User: What surface does this 82-residue minibinder cover on its target, a Streptomyces HTH araC/xylS-type domain-containing protein?

Target: MSSSARHSIEDYVDTTIAERPRVSDLARVAGLSPDYFTRVFRRTFGMPPREWIVRRRIQRAALLLDQADRSVAQVAAALGYTDSFLFSRQFKAVMGVAPQNYRSR

Starting binder: MDREFRREAREIVEEITRGFLRAAREDLREFRRDVRRGRGDVRDLYRRFVDDLRDDFGAYLDFVRDALRDLRDRYRRRRRRR

Computed backbone of the complex, before any changes:
Amino acid sequence: MSSSARHSIEDYVDTTIAERPRVSDLARVAGLSPDYFTRVFRRTFGMPPREWIVRRRIQRAALLLDQADRSVAQVAAALGYTDSFLFSRQFKAVMGVAPQNYRSR
Amino acid sequence: MDREFRREAREIVEEITRGFLRAAREDLREFRRDVRRGRGDVRDLYRRFVDDLRDDFGAYLDFVRDALRDLRDRYRRRRRRR
């Protein structure tokens, strides 16, 4: 995948992180068919596109939790989660600790 | 205490409780799946299940506390504006 296409994908996801960007939208940004995009994305980023998006969303959540002006539930809602327990589960999977324990560090 | 506040508090707690029960059911389902598939020592799988359940319950307590605090703050603001 070209360096330009990589940057366009990263910028698109970071801009739309709370709007839950779709894999098909990433493929369109890269100018690739969906099937080909998924294969090339995996080679370029080392993981499937959906997993990569979840990781970036959780990394943003960690930054918001460090600011200490929102509850865990408020951070989850700000990132487009309708299920706070799903958020907590995904956060623990990516960061290694539950979000309520991350803040108390 | 205001009848409306108590009704809203009950509804919020019930919603969060349903979310916790879904999360706990997923924790159990994952544990049973891992045991069935032979994904390691059963004692380690059990410890992971208990840890996940404990985290879900901790989250439940935090969500209830924060939600009730937010509701009380909204109720206080409405009374002040009168």

Advisor: It covers a mostly helical patch with both hydrophobic and positively charged side chains. All structures and binding outcomes here are computed predictions, not measurements.

From the binder's first helix, Ile16, Phe20 and Ala23 rest against target Phe85, while Asp27 and Glu30 form salt bridges with target Arg89. From its second helix, Asp52 and Asp55 pair with target Lys92, Tyr60 and Phe63 join the cluster around Phe85, and Asp66 meets target Ser71. Each mutant is built on and compared with the reference, the best design so far.

User: Is the mutant with G19Y and A59Q an improvement or a regression over the start?

Advisor: A predicted regression. Binder Gly19, in the first helix, and Ala59, in the second, both graze target Phe85, and Ala59 also brushes Ser88 and Gln100. The mutant has no reliable placement. Larger side chains may crowd Phe85, though either swap could be responsible.

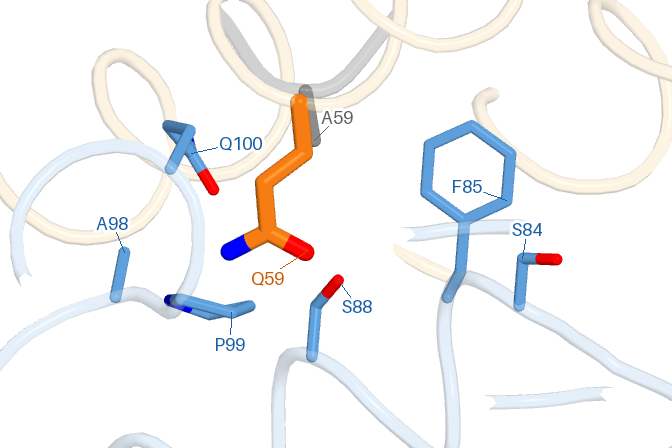
A59Q is overlaid on the earlier pose near target Phe85, Ser88 and Gln100, with the old side chain gray, the new one orange and target residues blue. These views use one predicted model apiece and draw its polar contacts as dashes; some don't hold up in repeat predictions, and the text doesn't count them.

User: Do G19L and D55E strengthen the binder's hold?

Advisor: No, predicted binding gets weaker. Binder Asp55 lies against target Lys92 and Ala98, pairs with the lysine's charge and has a backbone hydrogen bond with Gln100. Glutamate may be too long for that arrangement, or leucine too bulky beside Phe85. No dependable pose emerges to settle it.

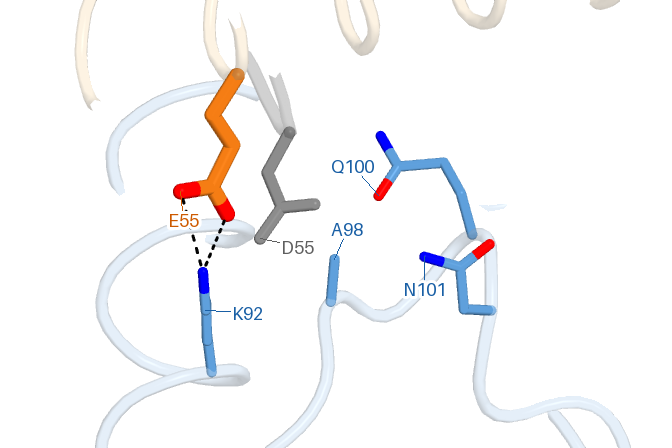
D55E is shown with target Lys92, Ala98 and Gln100.

User: What is your best estimate for D52E with D62L?

Advisor: They weaken binding, by this prediction. In the second helix, one swap lengthens an acid paired with target Lys92, and the other puts a hydrophobic group where aspartate skims the polar Gln100. The new contacts are too uncertain to separate their effects.

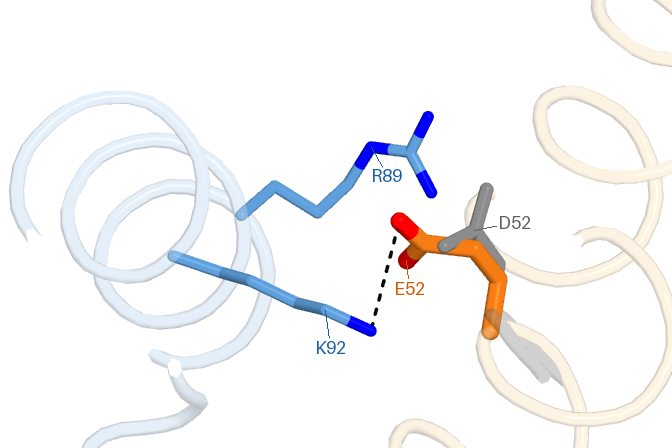
D52E is shown with target Arg89 and Lys92.

User: Is E26L with D62N a step forward or back?

Advisor: Forward, as modelled, and this mutant becomes the reference. Binder Leu26 only grazes target Arg89, as the glutamate did, but Asn62 settles against Gln100, and binder Ala59 against Phe85. A neutral amide may suit Gln100 better than an acid, although neither swap is tested alone. The gain comes despite losing the salt bridges from binder Glu30 and Asp52, and Asp55's contact with target Ala98.

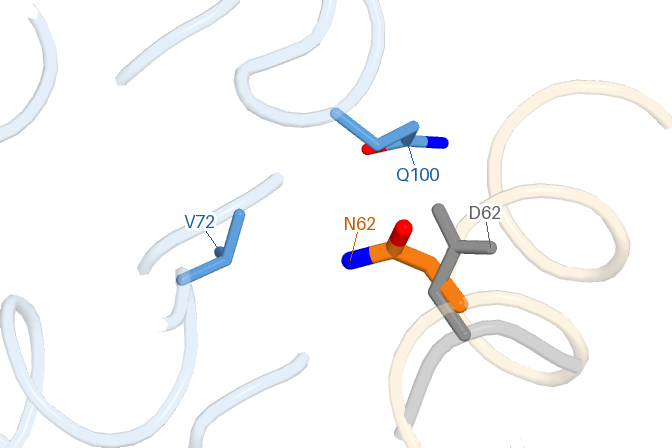
D62N is shown with target Val72 and Gln100.

User: Do R22K and F63S tighten the hold?

Advisor: No, it is predicted to be far weaker, with no trustworthy pose. In the reference, binder Arg22 pairs with target Asp83, and the Phe63 ring lies across target Val72, Ala73, Ser84 and Phe85. Lysine keeps the charge, whereas serine gives up the ring, so lost hydrophobic packing is the likelier cause.

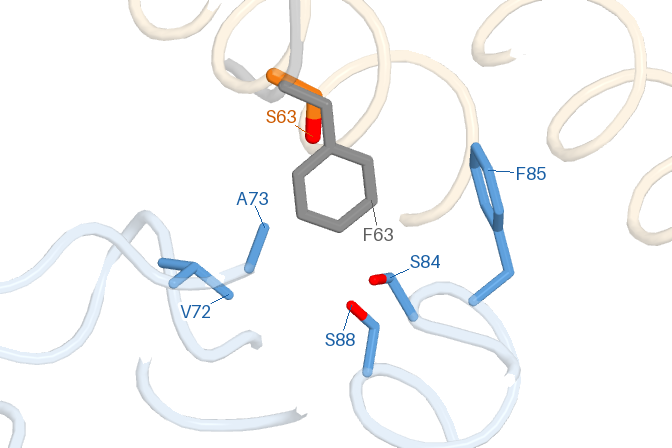
F63S is overlaid on the earlier pose beside target Val72, Ala73, Ser84 and Phe85.

User: Would you expect E30D with F63Q to strengthen, weaken or preserve binding?

Advisor: Weaken it, by this estimate. Binder Glu30 hardly reaches target Arg89 in this reference, so shortening it may matter little. Polar glutamine is probably a poor substitute for the flat Phe63 ring, but the mutant cannot be placed with confidence.

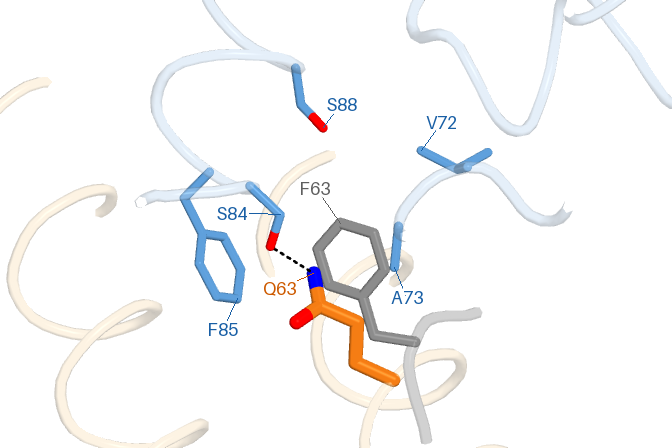
F63Q is shown with target Val72, Ala73, Ser84 and Phe85.

User: Is D56Q with F63T an improvement or a regression?

Advisor: A large predicted regression, with no settled pose. Binder Asp56 gives up the charge that pairs with target Arg89, and threonine is probably too short to cover the patch under Phe63. Ring removal again accompanies a loss, though never as the only swap.

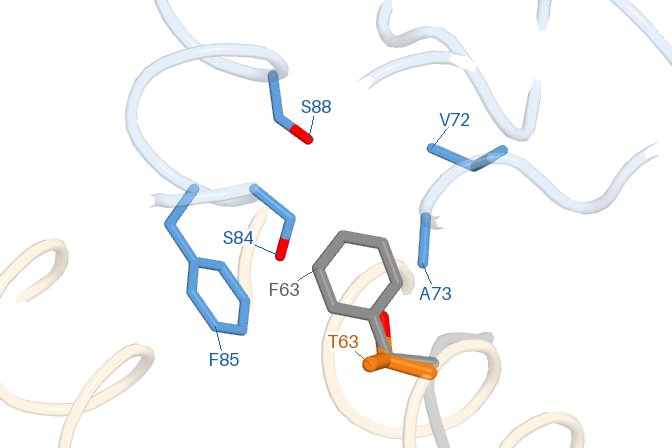
F63T is shown with target Val72, Ala73, Ser84 and Phe85.

User: Do G19K and D66E strengthen binding?

Advisor: No, computed binding gets weaker. Binder Lys19 lies against target Phe85, which glycine scarcely reached. Binder Glu66 keeps the Ser71 contact and adds hydrogen bonds to the backbone of target Val72 and Ala73. These added contacts do not explain the decline.

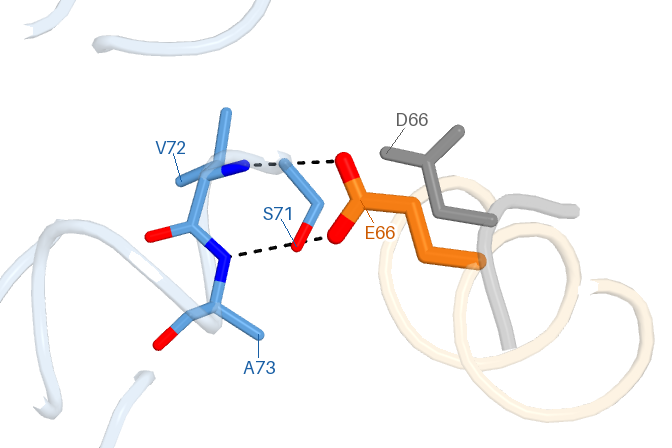
D66E is shown with target Ser71, Val72 and Ala73.

User: What is your estimate for A23E with D56W?

Advisor: Much weaker predicted binding. Binder Ala23 sits against target Phe85 and has a backbone hydrogen bond with Arg89, which also pairs with binder Asp56. The mutant's pose is unresolved, but a charge beside the aromatic ring, or a bulky tryptophan nearby, could disrupt this close fit.

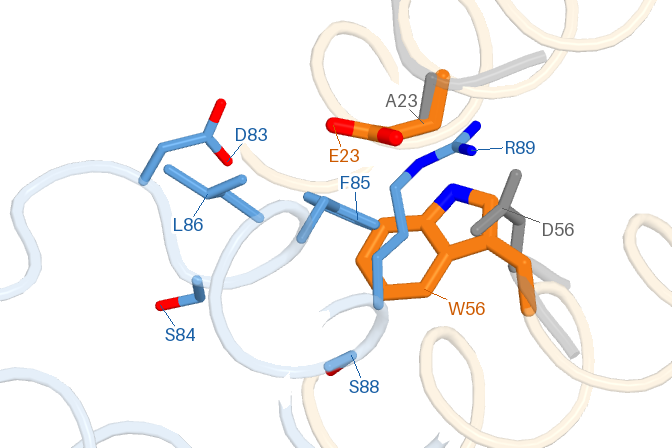
A23E and D56W are overlaid on the earlier pose near target Phe85 and Arg89.

User: Is A24V with D51Q better or worse than the reference?

Advisor: Better, by prediction, so both swaps join the reference. Binder position 24 has no steady target contact before or after, and Gln51 drops the aspartate's faint contact with target Lys92. Its neighbor Asp52 regains a salt bridge to that lysine, so the benefit may be indirect, and it cannot be assigned to either swap.

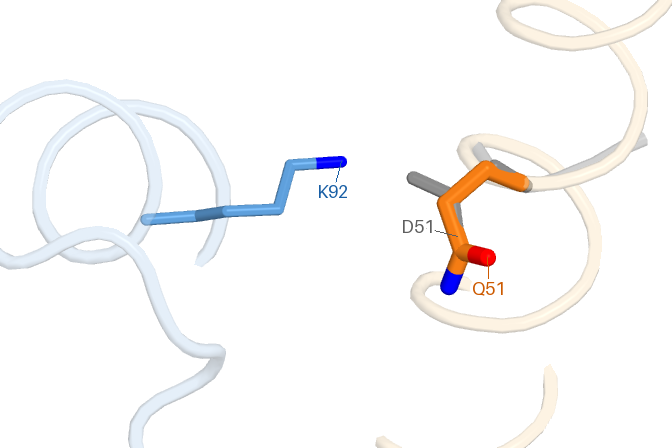
D51Q is shown with target Lys92.

User: Do E30Q and F63Y strengthen the grip?

Advisor: No, predicted binding stays roughly where it was, and the reference stands. Binder Glu30 pairs with target Arg89 in this reference, and glutamine loses that link. Tyr63 keeps the ring's packing and adds hydrogen bonds to target Ser88 and the Ser84 backbone. The effects may cancel, or both may be small.

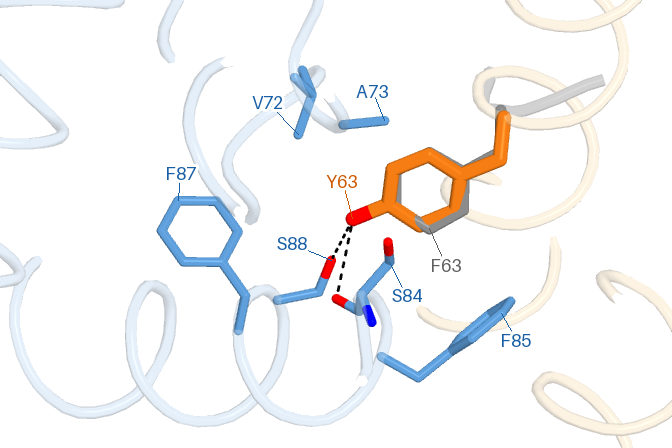
F63Y is shown with target Ser84, Phe85 and Ser88.

User: Would E30T with D55W strengthen, weaken or preserve binding?

Advisor: Weaken it greatly, by this estimate, leaving no reliable pose. The swaps remove acids paired with target Arg89 and Lys92. Since losing Glu30 was tolerated alongside F63Y, suspicion falls on tryptophan, which is uncharged and probably too large for Asp55's place by target Ala98 and Gln100.

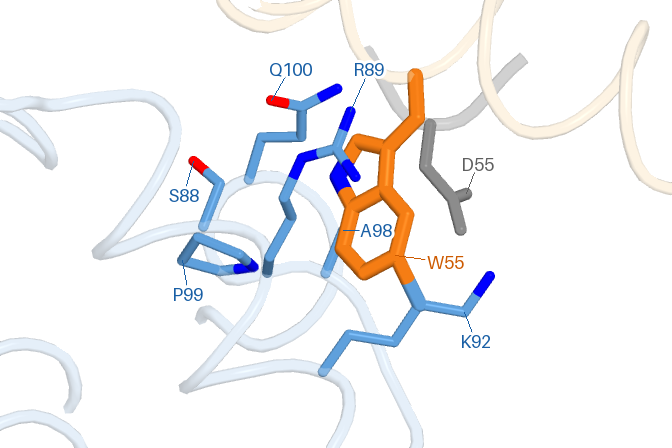
D55W is shown with target Lys92, Ala98 and Gln100.

User: Is D52N with D56E an improvement or a regression?

Advisor: A regression, as modelled. Binder Glu56 only skims target Phe85 and Arg89, as Asp56 does in this reference, while Asn52 loses the salt bridge to Lys92. That lost pairing is a plausible cause, although an earlier mutant improved without it.

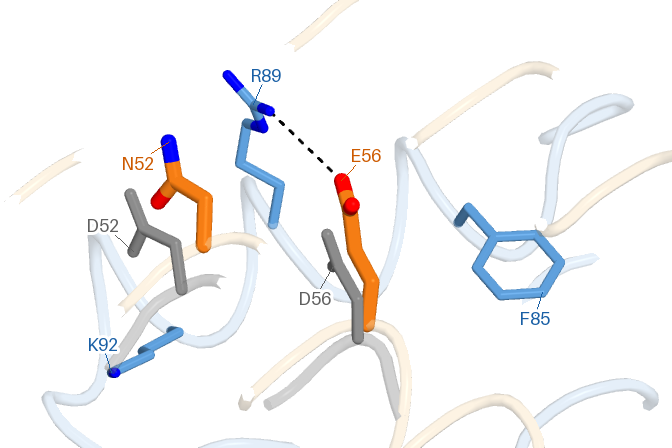
D56E and D52N are shown with target Phe85, Arg89 and Lys92.

User: Do A23L and A59L make the binder hold more tightly?

Advisor: No, its predicted hold is far weaker. Both binder alanines touch target Phe85, one from each helix, and the mutant has no convincing placement. Leucine suits an aromatic neighbor chemically, so the trouble is probably a lack of room.

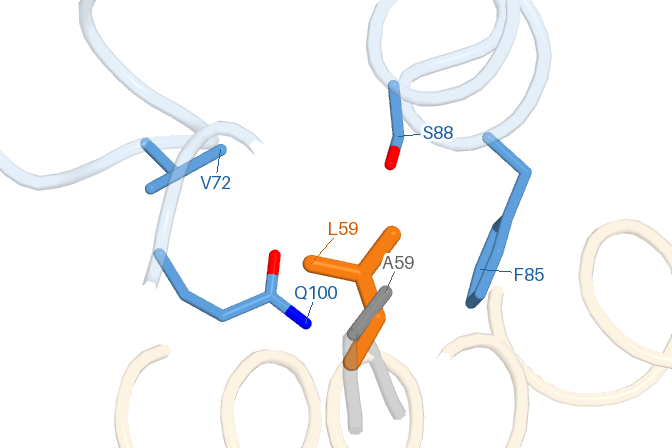
A59L is shown with target Val72, Phe85, Ser88 and Gln100.

User: How do you estimate A23D with L26M affects binding?

Advisor: It is expected to weaken sharply, and the pose becomes uncertain. Binder Leu26 only brushes target Arg89, so methionine seems a mild change. Aspartate brings a charge to where Ala23 meets target Phe85, which is probably costlier and fits the other losses involving that alanine.

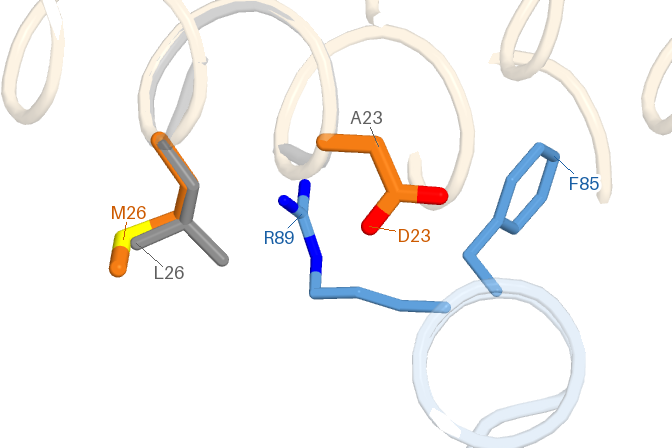
A23D and L26M are overlaid on the earlier pose near target Phe85 and Arg89.

User: Is F20Y with D27Q a gain or a setback?

Advisor: A predicted setback. In the first helix, Tyr20 still rests on target Phe85, but Gln27 loses the aspartate's salt bridge to Arg89. The missing charge is the more apparent explanation, though the added hydroxyl could also carry a cost.

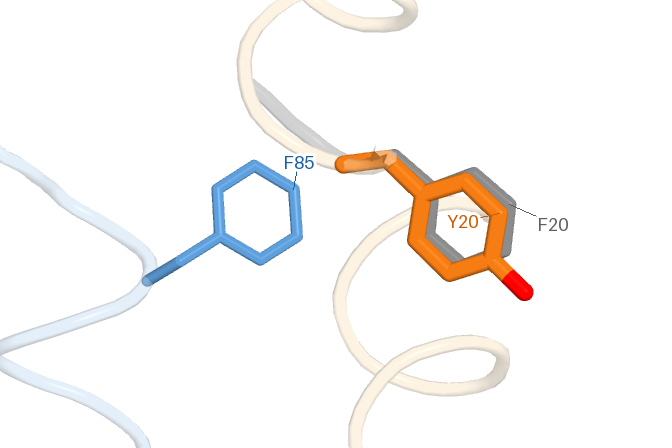
F20Y is shown with target Phe85.

User: Do G19T and D55W strengthen binding?

Advisor: No, modelled binding gets much weaker, with no dependable pose. Tryptophan again replaces the binder acid that engages target Lys92, Ala98 and Gln100. Branched threonine may add crowding where Gly19 skims Phe85, but the repeated large loss points toward D55W.

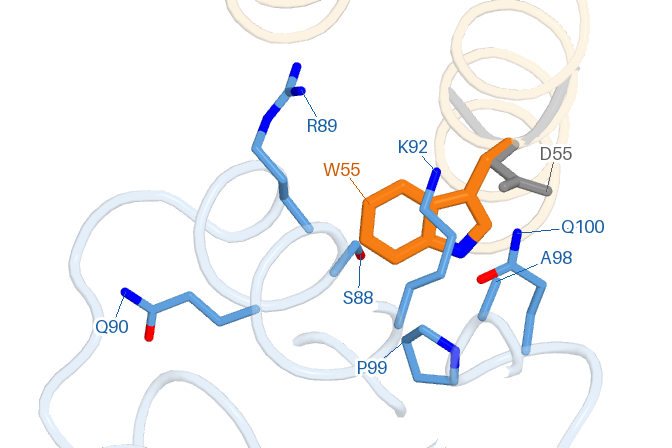
D55W is overlaid on the earlier pose near target Lys92, Ala98 and Gln100.

User: What is your best estimate for R22H with G58H?

Advisor: A large drop in predicted binding. In this reference, binder Arg22 just reaches target Asp83, and binder Gly58 just reaches Gln100. The mutant cannot be placed reliably, and such light contacts do not explain the drop, though histidine may not fit where glycine sat.

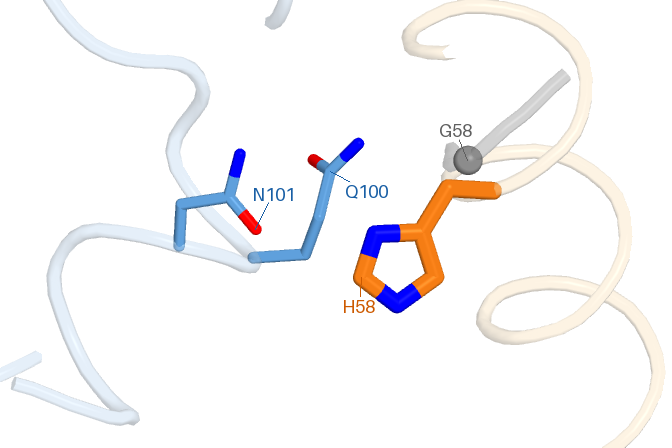
G58H is shown with target Gln100 and Asn101.

User: Is D56T with D70R an improvement or a regression?

Advisor: A predicted improvement, and it becomes the reference. Binder Thr56 still grazes target Phe85 but no longer Arg89. Binder Arg70 brushes target Ser71 as well as Gln74, which the aspartate also skimmed, and binder Asp66 gains a hydrogen bond to Ser71. The second helix may sit a little differently, but neither swap can be credited alone.

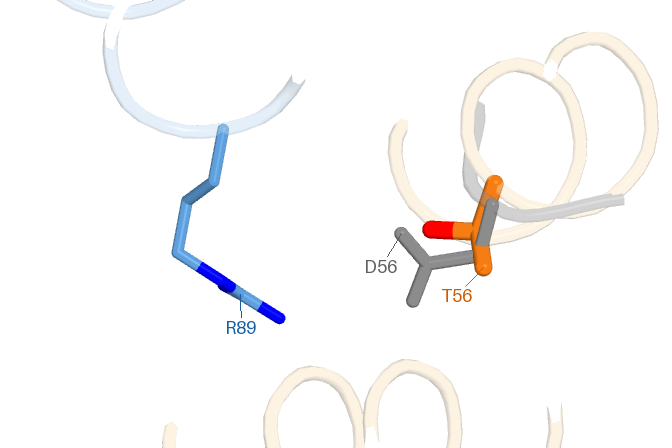
D56T is shown with target Arg89.

User: Which design is best overall?

Advisor: The one carrying A24V, E26L, D51Q, D56T, D62N and D70R. It is predicted to bind far better than the start, with moderate confidence in its interface.

Final binder: MDREFRREAREIVEEITRGFLRAVRLDLREFRRDVRRGRGDVRDLYRRFVQDLRDTFGAYLNFVRDALRRLRDRYRRRRRRR

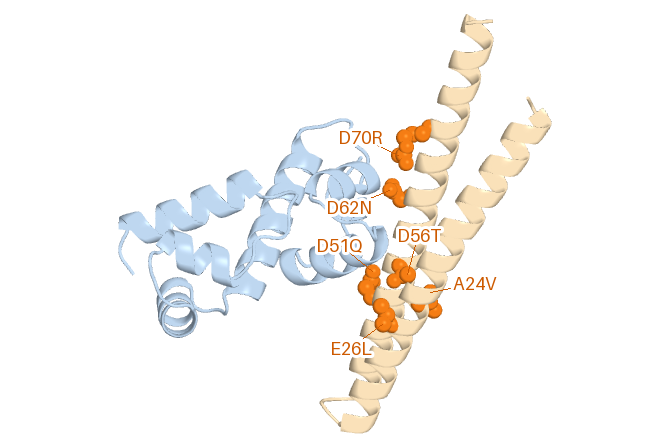
The whole final complex shows the target in pale blue, the binder in pale orange and side chains that differ from the start as orange spheres.

User: What does this target want from a binder?

Advisor: The predictions favor a close hydrophobic fit around target Phe85, made by binder Ile16, Phe20, Tyr60 and Phe63, with small alanines at 23 and 59. They favor an aromatic ring at 63 that also covers target Val72, Ala73 and Ser84, and tyrosine appears tolerated there.

Around that core, they favor acids facing the target's positive charges: binder Asp27 toward Arg89, and Asp52 and Asp55 toward Lys92, with Glu30 seemingly more dispensable. Binder Asn62 and Asp66 supply polar contacts with target Gln100 and Ser71, respectively.

Because the swaps come in pairs, these preferences are inferences. The predicted gains come from positions with little or no prior target contact. The predictions argue against enlarging binder Gly19, Ala23, Gly58 or Ala59, neutralizing Asp27 or Asp52, putting bulk at 55, or removing the ring at 63.